# Side-chain replacements in a minibinder against an N-acetyltransferase domain-containing protein

The target is an N-acetyltransferase domain-containing protein.

Target sequence: MTAPNPTLTVRWTELSDPLVRPLLDELAFEYATRYQGILAVDDIRAELEHYPAHEFASPDGGLVLLLEDGVPVAGGAFRRRVEPELGDPDRRPRAEGRDEAGVPTVPTAELKRIWTHHAHRRRGLASRVVVELEQRAAALGYPRLYLTTGPRQPEAVGLYLRTGYTPLFDPDAEATGPLPFEKWLEVTP

Starting binder: MKMLTRKEFREKGKRMKKKLTKRDAEALQRVSNRFLERNAGRPEVTEEEFDQVLGLALFIVRQ

Here is the predicted structure of the unmutated complex.
Amino acid sequence: MTAPNPTLTVRWTELSDPLVRPLLDELAFEYATRYQGILAVDDIRAELEHYPAHEFASPDGGLVLLLEDGVPVAGGAFRRRVEPELGDPDRRPRAEGRDEAGVPTVPTAELKRIWTHHAHRRRGLASRVVVELEQRAAALGYPRLYLTTGPRQPEAVGLYLRTGYTPLFDPDAEATGPLPFEKWLEVTP
Amino acid sequence: MKMLTRKEFREKGKRMKKKLTKRDAEALQRVSNRFLERNAGRPEVTEEEFDQVLGLALFIVRQ
């Protein structure tokens, strides 16, 4: 019998974990629907599994699941980016270092694959996932977080604004594409 | 409805890749290959389908 206050377990893992399958399945279904079935869900799932796998793994990335009674109910991931102009092409770089070619970089954790199981929405799970990703990225030393969300996702926009993200777009303009956000973390020497 | 032979689809993809970053071009190539494999029995496809392949490839890379 489930208790009145079910326990959420935080699981850091990788794309090969069988518990990640509901996340991949639901994201693949959403992508297939958005693009009118141009590819089968299985083909999109395979691309999601193959294309970004190493980027969402240790040491530079991560993938987290929230489990309720052993069942995945939410998740998300992050990967490393370095472009100082990420999200705003006119941006003056805030370089934190340089790559091997001497090009200015800003190590950035890009949040990706944010998912809440369709039966578990409106429970604050997405915000909990974002907090877990932020804490992990901060522990790895990232000075900056970056993400995009869809133009008709007012709940997501509200979440990122109230948790300290800065929009890299004009919130009063009509959105025609992905909405970028960033958040700078305090450096802990 | 505007139709593309499989050759024309690949040539349009080649021209589009010249306008994309390396990462986006590679994604377009992979998604295009999956589409053409799934549609191997079709000698022609539509320009709208090309646009959807391009959009999906970029969406996967950017999401």
């Amino acid at each position: 019998m489930t208790a009145p206050n079910p326990t959420l377990t935080v699981r850091w893992t990788e794309l090969s974990d069988p518990l990640v399958r509901p996340l991949l399945d639901e994201l693949a279904f959403e992508y297939a629907t958005r693009y009118q079935g141009i590819l089968a869900v299985d083909d999109i799932r395979a691309e999601l599994e193959h294309y970004p796998a190493h980027e969402f793994a240790s040491p530079d990335g991560g993938l987290v699941l929230l489990l309720e009674d052993g069942v995945p109910v939410a998740g998300g991931a992050f990967r490393r980016r370095v472009e100082p102009e990420l999200g705003d092409p006119d941006r003056r770089p805030r370089a934190e270092g340089r790559d091997e070619a001497g090009v200015p970089t800003v190590p950035t954790a890009e949040l990706k694959r944010i998912w809440t199981h369709h039966a578990h929405r409106r429970r604050g799970l997405a915000s909990r996932v974002v907090v877990e990703l932020e804490q992990r990225a901060a522990a790895l030393g990232y000075p900056r977080l970056y993400l995009t969300t869809g133009p008709r996702q007012p709940e997501a926009v509200g979440l990122y604004l109230r948790t300290g993200y800065t929009p890299l777009f004009d919130p009063d303009a009509e959105a025609t594409g992905p909405l970028p956000f960033e958040k700078w973390l305090e450096v802990t020497p | 409805m505007k139709m593309l032979t499989r050759k024309e689809f690949r040539e349009k993809g080649k021209r589009m890749k010249k306008k994309l970053t390396k990462r986006d071009a590679e994604a377009l190539q992979r998604v295009s290959n999956r589409f053409l494999e799934r549609n191997a029995g079709r000698p022609e496809v539509t320009e709208e389908e090309f646009d959807q392949v391009l959009g999906l490839a970029l969406f996967i890379v950017r999401q």

All structures and outcomes here are computed rather than measured, and each effect comes from comparing predicted interfaces.

## Step 1: E48R/L56H

Both replacements sit in binder helix 3. Glu48 has no steady target contact, while Leu56 nestles among target Tyr35, Ile38, Leu39 and Ile44.

The variant is predicted to perform far worse than the starting design, which remains the reference. It cannot be reliably placed on the target. A polar histidine in a hydrophobic patch is the likelier cause, though neither replacement is tested alone.

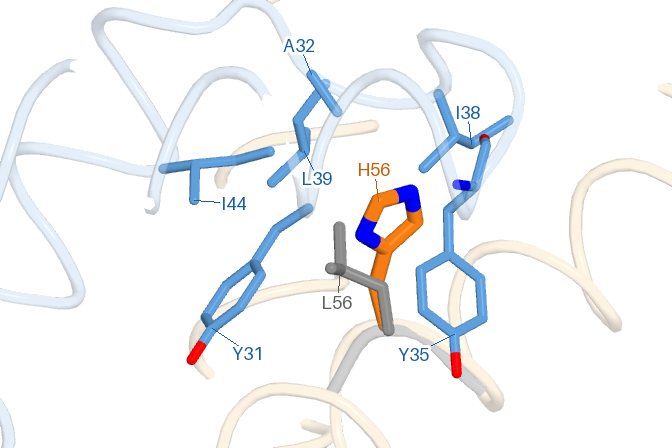
L56H overlaid on the reference pose, with the old side chain gray, the new one orange, and target residues including Tyr35, Ile38, Leu39 and Ile44 blue. Throughout, dashed lines are the polar contacts of just the one model drawn; the text follows the consensus of the predictions, so the two can differ.

## Step 2: R30Q/I60K

Binder Arg30 in helix 2 forms a salt bridge with target Glu47, which binder Ile60 in helix 3 also touches.

The computed binding verdict is strongly unfavorable, and the reference stays. No dependable binding mode emerges. Lysine might seem a good partner for glutamate, but partly burying its charge could be costly, as could losing the arginine's bridge.

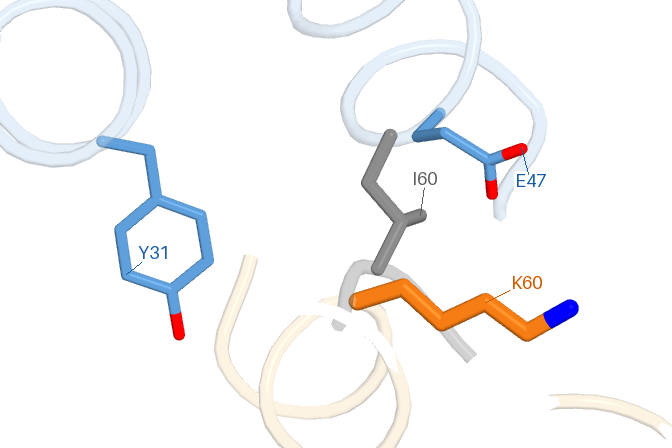
I60K beside target Tyr31 and Glu47.

## Step 3: R62N

Binder Arg62, at the end of helix 3, makes a backbone hydrogen bond to target Lys112.

The model estimates that binding hardly changes, so the reference keeps arginine. Asn62 only grazes target Glu110, Leu111, Lys112 and Thr148, while binder Ile60 gains contact with target Leu48. The loss may be minor or offset by that gain.

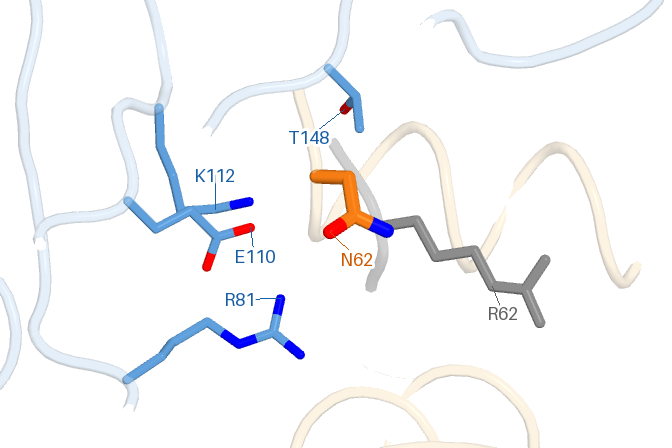
R62N near target Glu110, Lys112 and Thr148.

## Step 4: R23K/F35I

In binder helix 2, Arg23 pairs with target Glu55 close to the like-charged target Arg79, and Phe35 rests on target Ile38.

This variant performs far worse in the prediction and is dropped. Its placement is too uncertain to read contacts from. Lysine preserves the charge, so I suspect the shorter, beta-branched isoleucine more, but the effects are not separated.

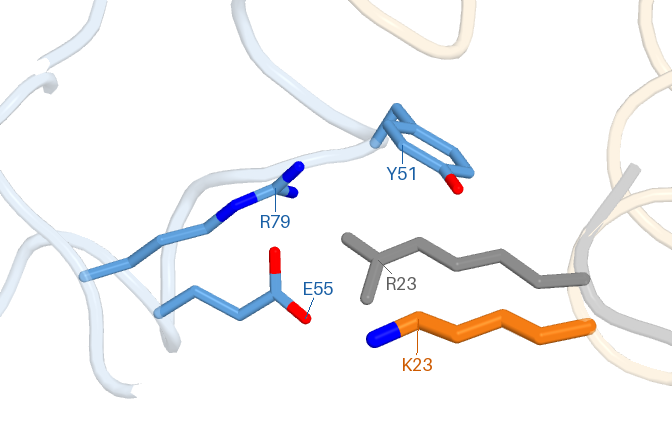
R23K overlaid on the reference pose near target Tyr51, Glu55 and Arg79.

## Step 5: F35I/L56V

Binder Phe35 and Leu56 both touch target Ile38, with the leucine also reaching target Tyr35, Leu39 and Ile44.

The predicted verdict is unfavorable, leaving the reference unchanged. The model finds no convincing arrangement for the complex. Both new side chains are smaller and beta-branched, so they may cover the hydrophobic patch poorly.

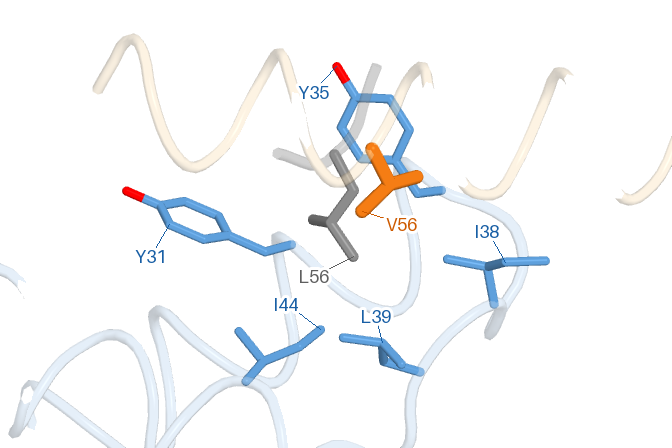
L56V overlaid on the reference pose among target Tyr35, Ile38, Leu39 and Ile44.

## Step 6: R30N/Q52G

Binder Arg30 bridges to target Glu47, and Gln52 in binder helix 3 leans on target Ile38.

Estimated binding is about the same, and neither replacement is kept. Asn30 just brushes target Glu47 and His50, as Gly52 does target Tyr35 and Ile38. The salt bridge seems dispensable here, which shifts suspicion for step 2 toward I60K.

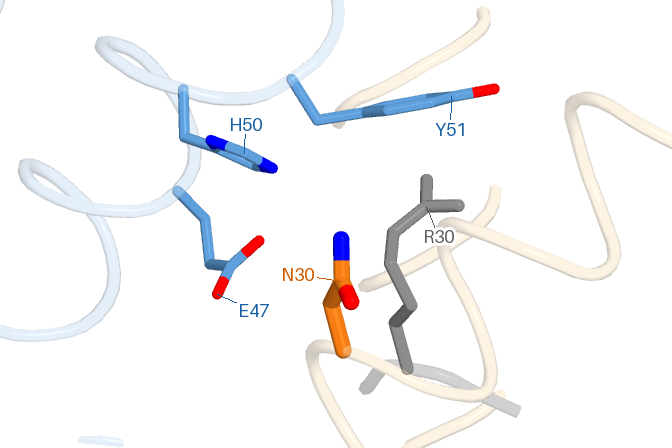
R30N near target Glu47, His50 and Tyr51.

## Step 7: R23K/R30Y

Binder Arg23 and Arg30 form salt bridges with target Glu55 and Glu47, respectively.

The variant is predicted to fare worse than the reference and is set aside. There is no trustworthy complex to inspect. Since asparagine is tolerated at position 30, tyrosine's bulk may matter more than the lost charge, although R23K could contribute.

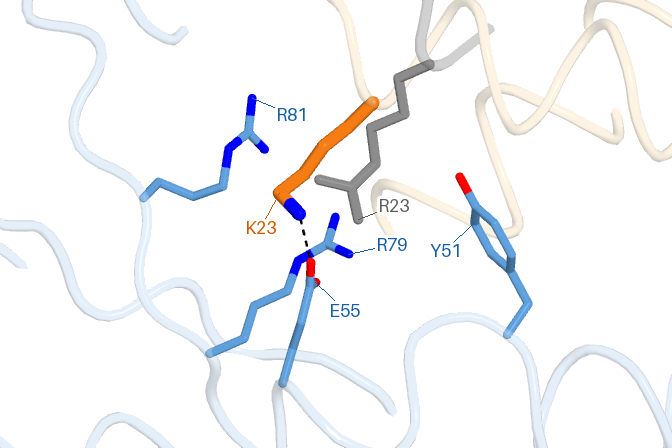
R23K near target Tyr51, Glu55, Arg79 and Arg81.

## Step 8: F59D

Phe59 in binder helix 3 lies against target Tyr31, Arg34 and Tyr35.

The computed binding verdict is favorable, and this variant becomes the reference. Asp59 still touches both tyrosines, forms a salt bridge with target Arg34, hydrogen-bonds to target Tyr35 and Gln153, and makes a backbone hydrogen bond to target Tyr31. Binder Arg38, Gln52 and Ile60 gain contacts with target Leu39, Tyr35 and Leu48, respectively. The polar groups around position 59 probably suit a polar side chain better than a phenyl ring.

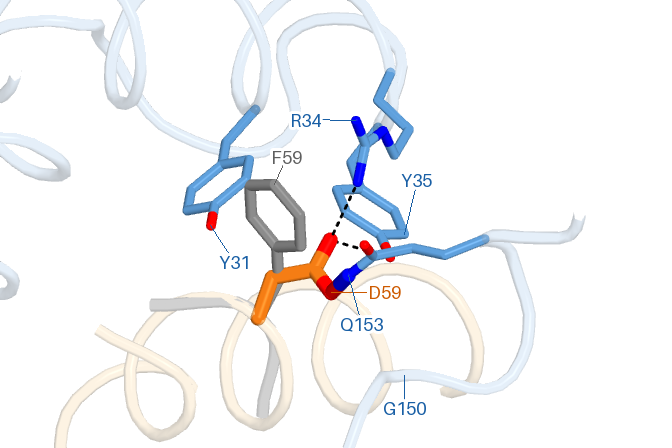
F59D near target Tyr31, Arg34, Tyr35 and Gln153, with the old binder overlaid on the new pose.

## Step 9: F35M

Binder Phe35 sits against target Ile38.

The model estimates essentially unchanged binding, so phenylalanine stays. Met35 touches the same isoleucine, suggesting that a flexible hydrophobic chain can stand in for the ring in this background.

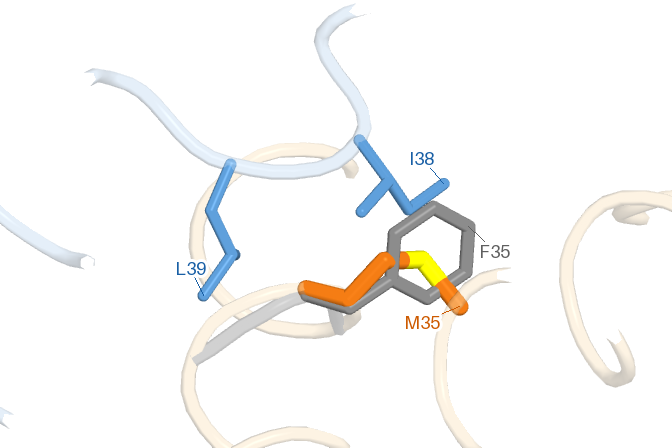
F35M near target Ile38 and Leu39, with the old binder overlaid on the new pose.

## Step 10: R23I

Binder Arg23 now contacts target Tyr51 and Arg79 while bridging to target Glu55.

Predicted performance is on par with the reference, which is retained. Ile23 loses the bridge and only skims target Tyr51 and Arg79. Relief from the arginine's repulsion may balance the lost attraction.

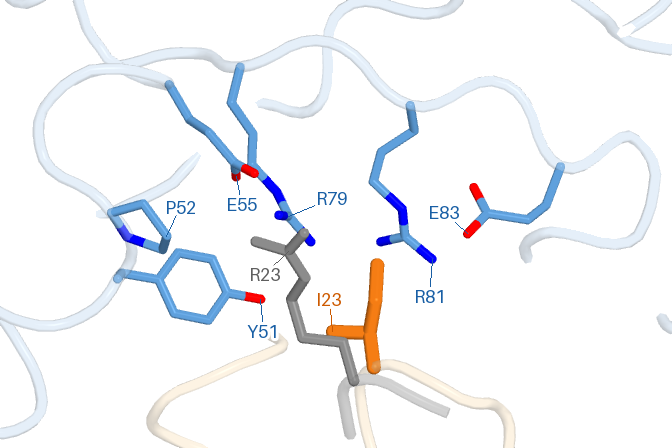
R23I near target Tyr51, Glu55 and Arg79.

## Step 11: R23K/A27Y

Binder Arg23 engages target Tyr51, Glu55 and Arg79. One turn along helix 2, Ala27 scarcely reaches target Tyr51.

The predicted binding verdict is strongly favorable, and both replacements join F59D in the reference. Lys23 keeps the contact with target Tyr51 and the bridge to Glu55, still near Arg79. Binder Tyr27 lies against target His50 and hydrogen-bonds to the backbone of target Tyr51. Filling the space alanine leaves open is a plausible explanation, though A27Y is not tested alone.

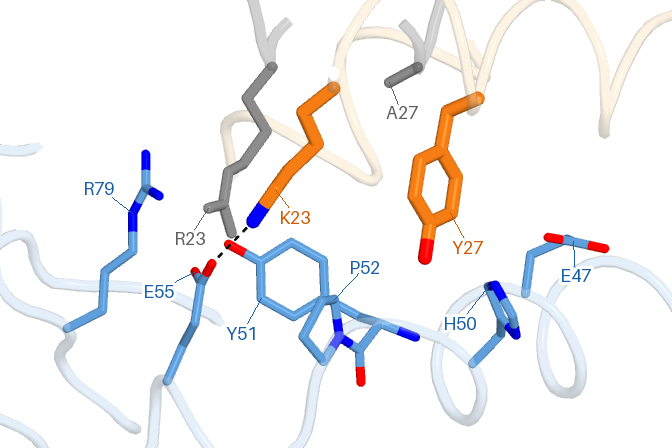
R23K/A27Y near target His50, Tyr51, Glu55 and Arg79.

## Step 12: F35M

Binder Phe35, still against target Ile38, is replaced again, now alongside Lys23 and Tyr27.

The model estimates sharply diminished binding, so the reference stands. Met35 still touches target Ile38, and binder Arg62 gains target Pro178. However, binder Tyr27, Val31 and Arg34 lose their packing against target His50, Leu39 and Asp43, respectively. The ring may help seat helix 2 in this background, so the tolerance seen in step 9 does not transfer.

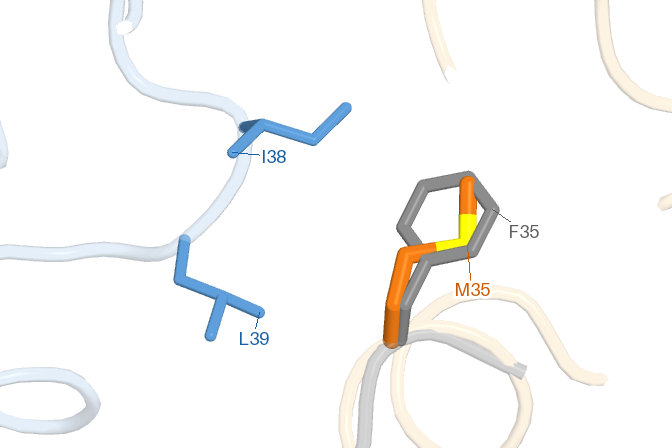
F35M beside target Ile38 and Leu39, with the old binder superimposed on the new pose.

## Step 13: L56M/I60W

Binder Leu56 contacts target Tyr31, Tyr35, Leu39 and Ile44. Binder Ile60 touches target Tyr31, Glu47 and Leu48, with a backbone hydrogen bond to target Arg113.

The variant is predicted to perform far worse and is not kept. Met56 retains its neighbors, but Trp60 lies along target Thr148 to Pro151 and Pro178, with a backbone hydrogen bond to target Tyr31. The binder shifts, gaining contacts elsewhere while helix 2 loses packing against target Leu39 and Glu47. Tryptophan may be too large for the isoleucine's site, though methionine could share the blame.

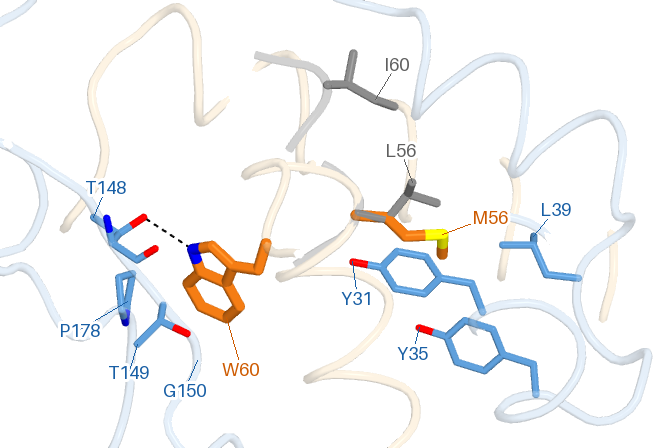
L56M/I60W near target Tyr31, Tyr35, Thr148 and Pro178, with the old binder overlaid on the new pose.

## Step 14: D59K

Binder Asp59 touches target Tyr31 and Tyr35, hydrogen-bonds to the latter and pairs with target Arg34.

The computed verdict is neutral, and aspartate stays. Lys59 touches both tyrosines but puts a like charge near target Arg34, and binder Gln52 loses its hydrogen bond to target Gln36. These contacts do not explain the tolerance, which argues against the salt bridge alone accounting for step 8.

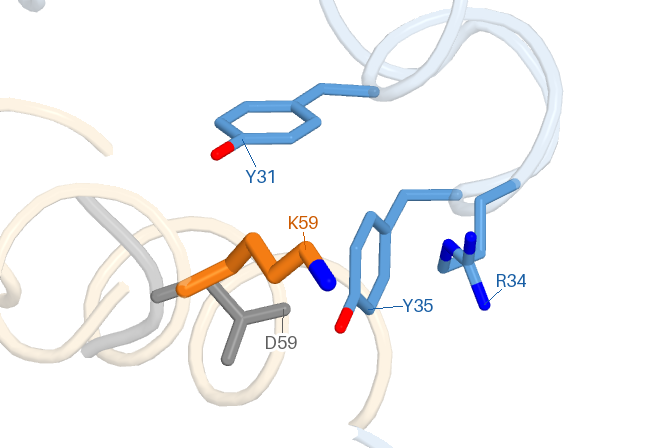
D59K among target Tyr31, Arg34 and Tyr35.

## Step 15: Y27S/D59E

Binder Tyr27 engages target His50 and the Tyr51 backbone, while binder Asp59 meets target Tyr31, Arg34 and Tyr35.

Estimated binding falls steeply, and neither replacement is kept. Glu59 reproduces the aspartate's contacts, although binder Gln52 loses its hydrogen bond to target Gln36. Ser27 touches target Tyr51 but makes neither of Tyr27's interactions. Losing the ring is the likelier cause, though the pair cannot prove it.

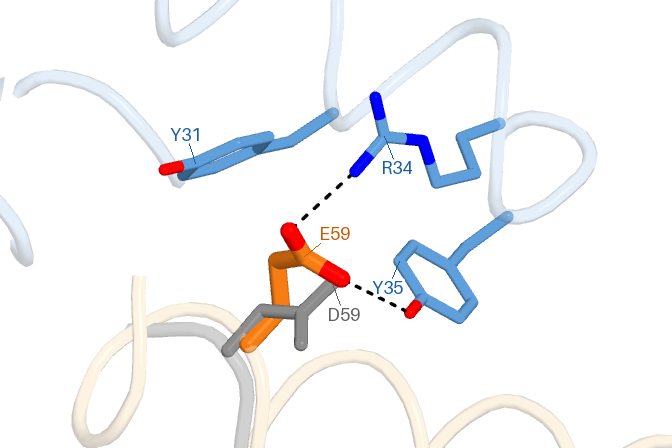
D59E among target Tyr31, Arg34 and Tyr35.

## What the predictions favor

The best design overall is R23K/A27Y/F59D from step 11. It has a confidently modelled interface and is predicted to bind far better than the start.

Final binder: MKMLTRKEFREKGKRMKKKLTKKDAEYLQRVSNRFLERNAGRPEVTEEEFDQVLGLALDIVRQ

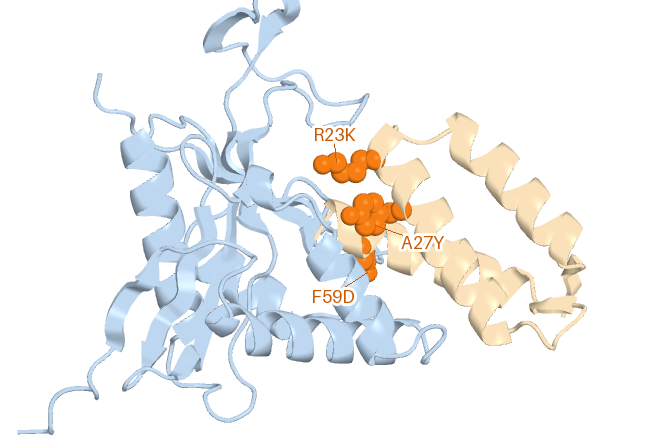
The final complex, with the target pale blue, the binder pale orange and the R23K/A27Y/F59D side chains as orange spheres.

The predictions favor hydrophobic cover for target Tyr35, Ile38, Leu39 and Ile44, supplied by binder Leu56, Phe35 and Val31, with a moderately sized Ile60 against target Tyr31 and Leu48. They also favor tyrosine at binder position 27, together with Lys23, facing target His50 and Tyr51.

At binder position 59, aspartate outranks phenylalanine, and lysine does about as well as aspartate. Basic residues at binder positions 23, 30 and 34 complement target Glu55, Glu47 and Asp43, though the bridges from 23 and 30 appear dispensable where tested.

Judging mostly from paired replacements, avoid polar or smaller residues at binder position 56, charged or very bulky ones at 60, small ones at 27, and isoleucine at 35. Methionine at 35 is also disfavored once Lys23 and Tyr27 are present, so recheck a neutral replacement whenever the background changes.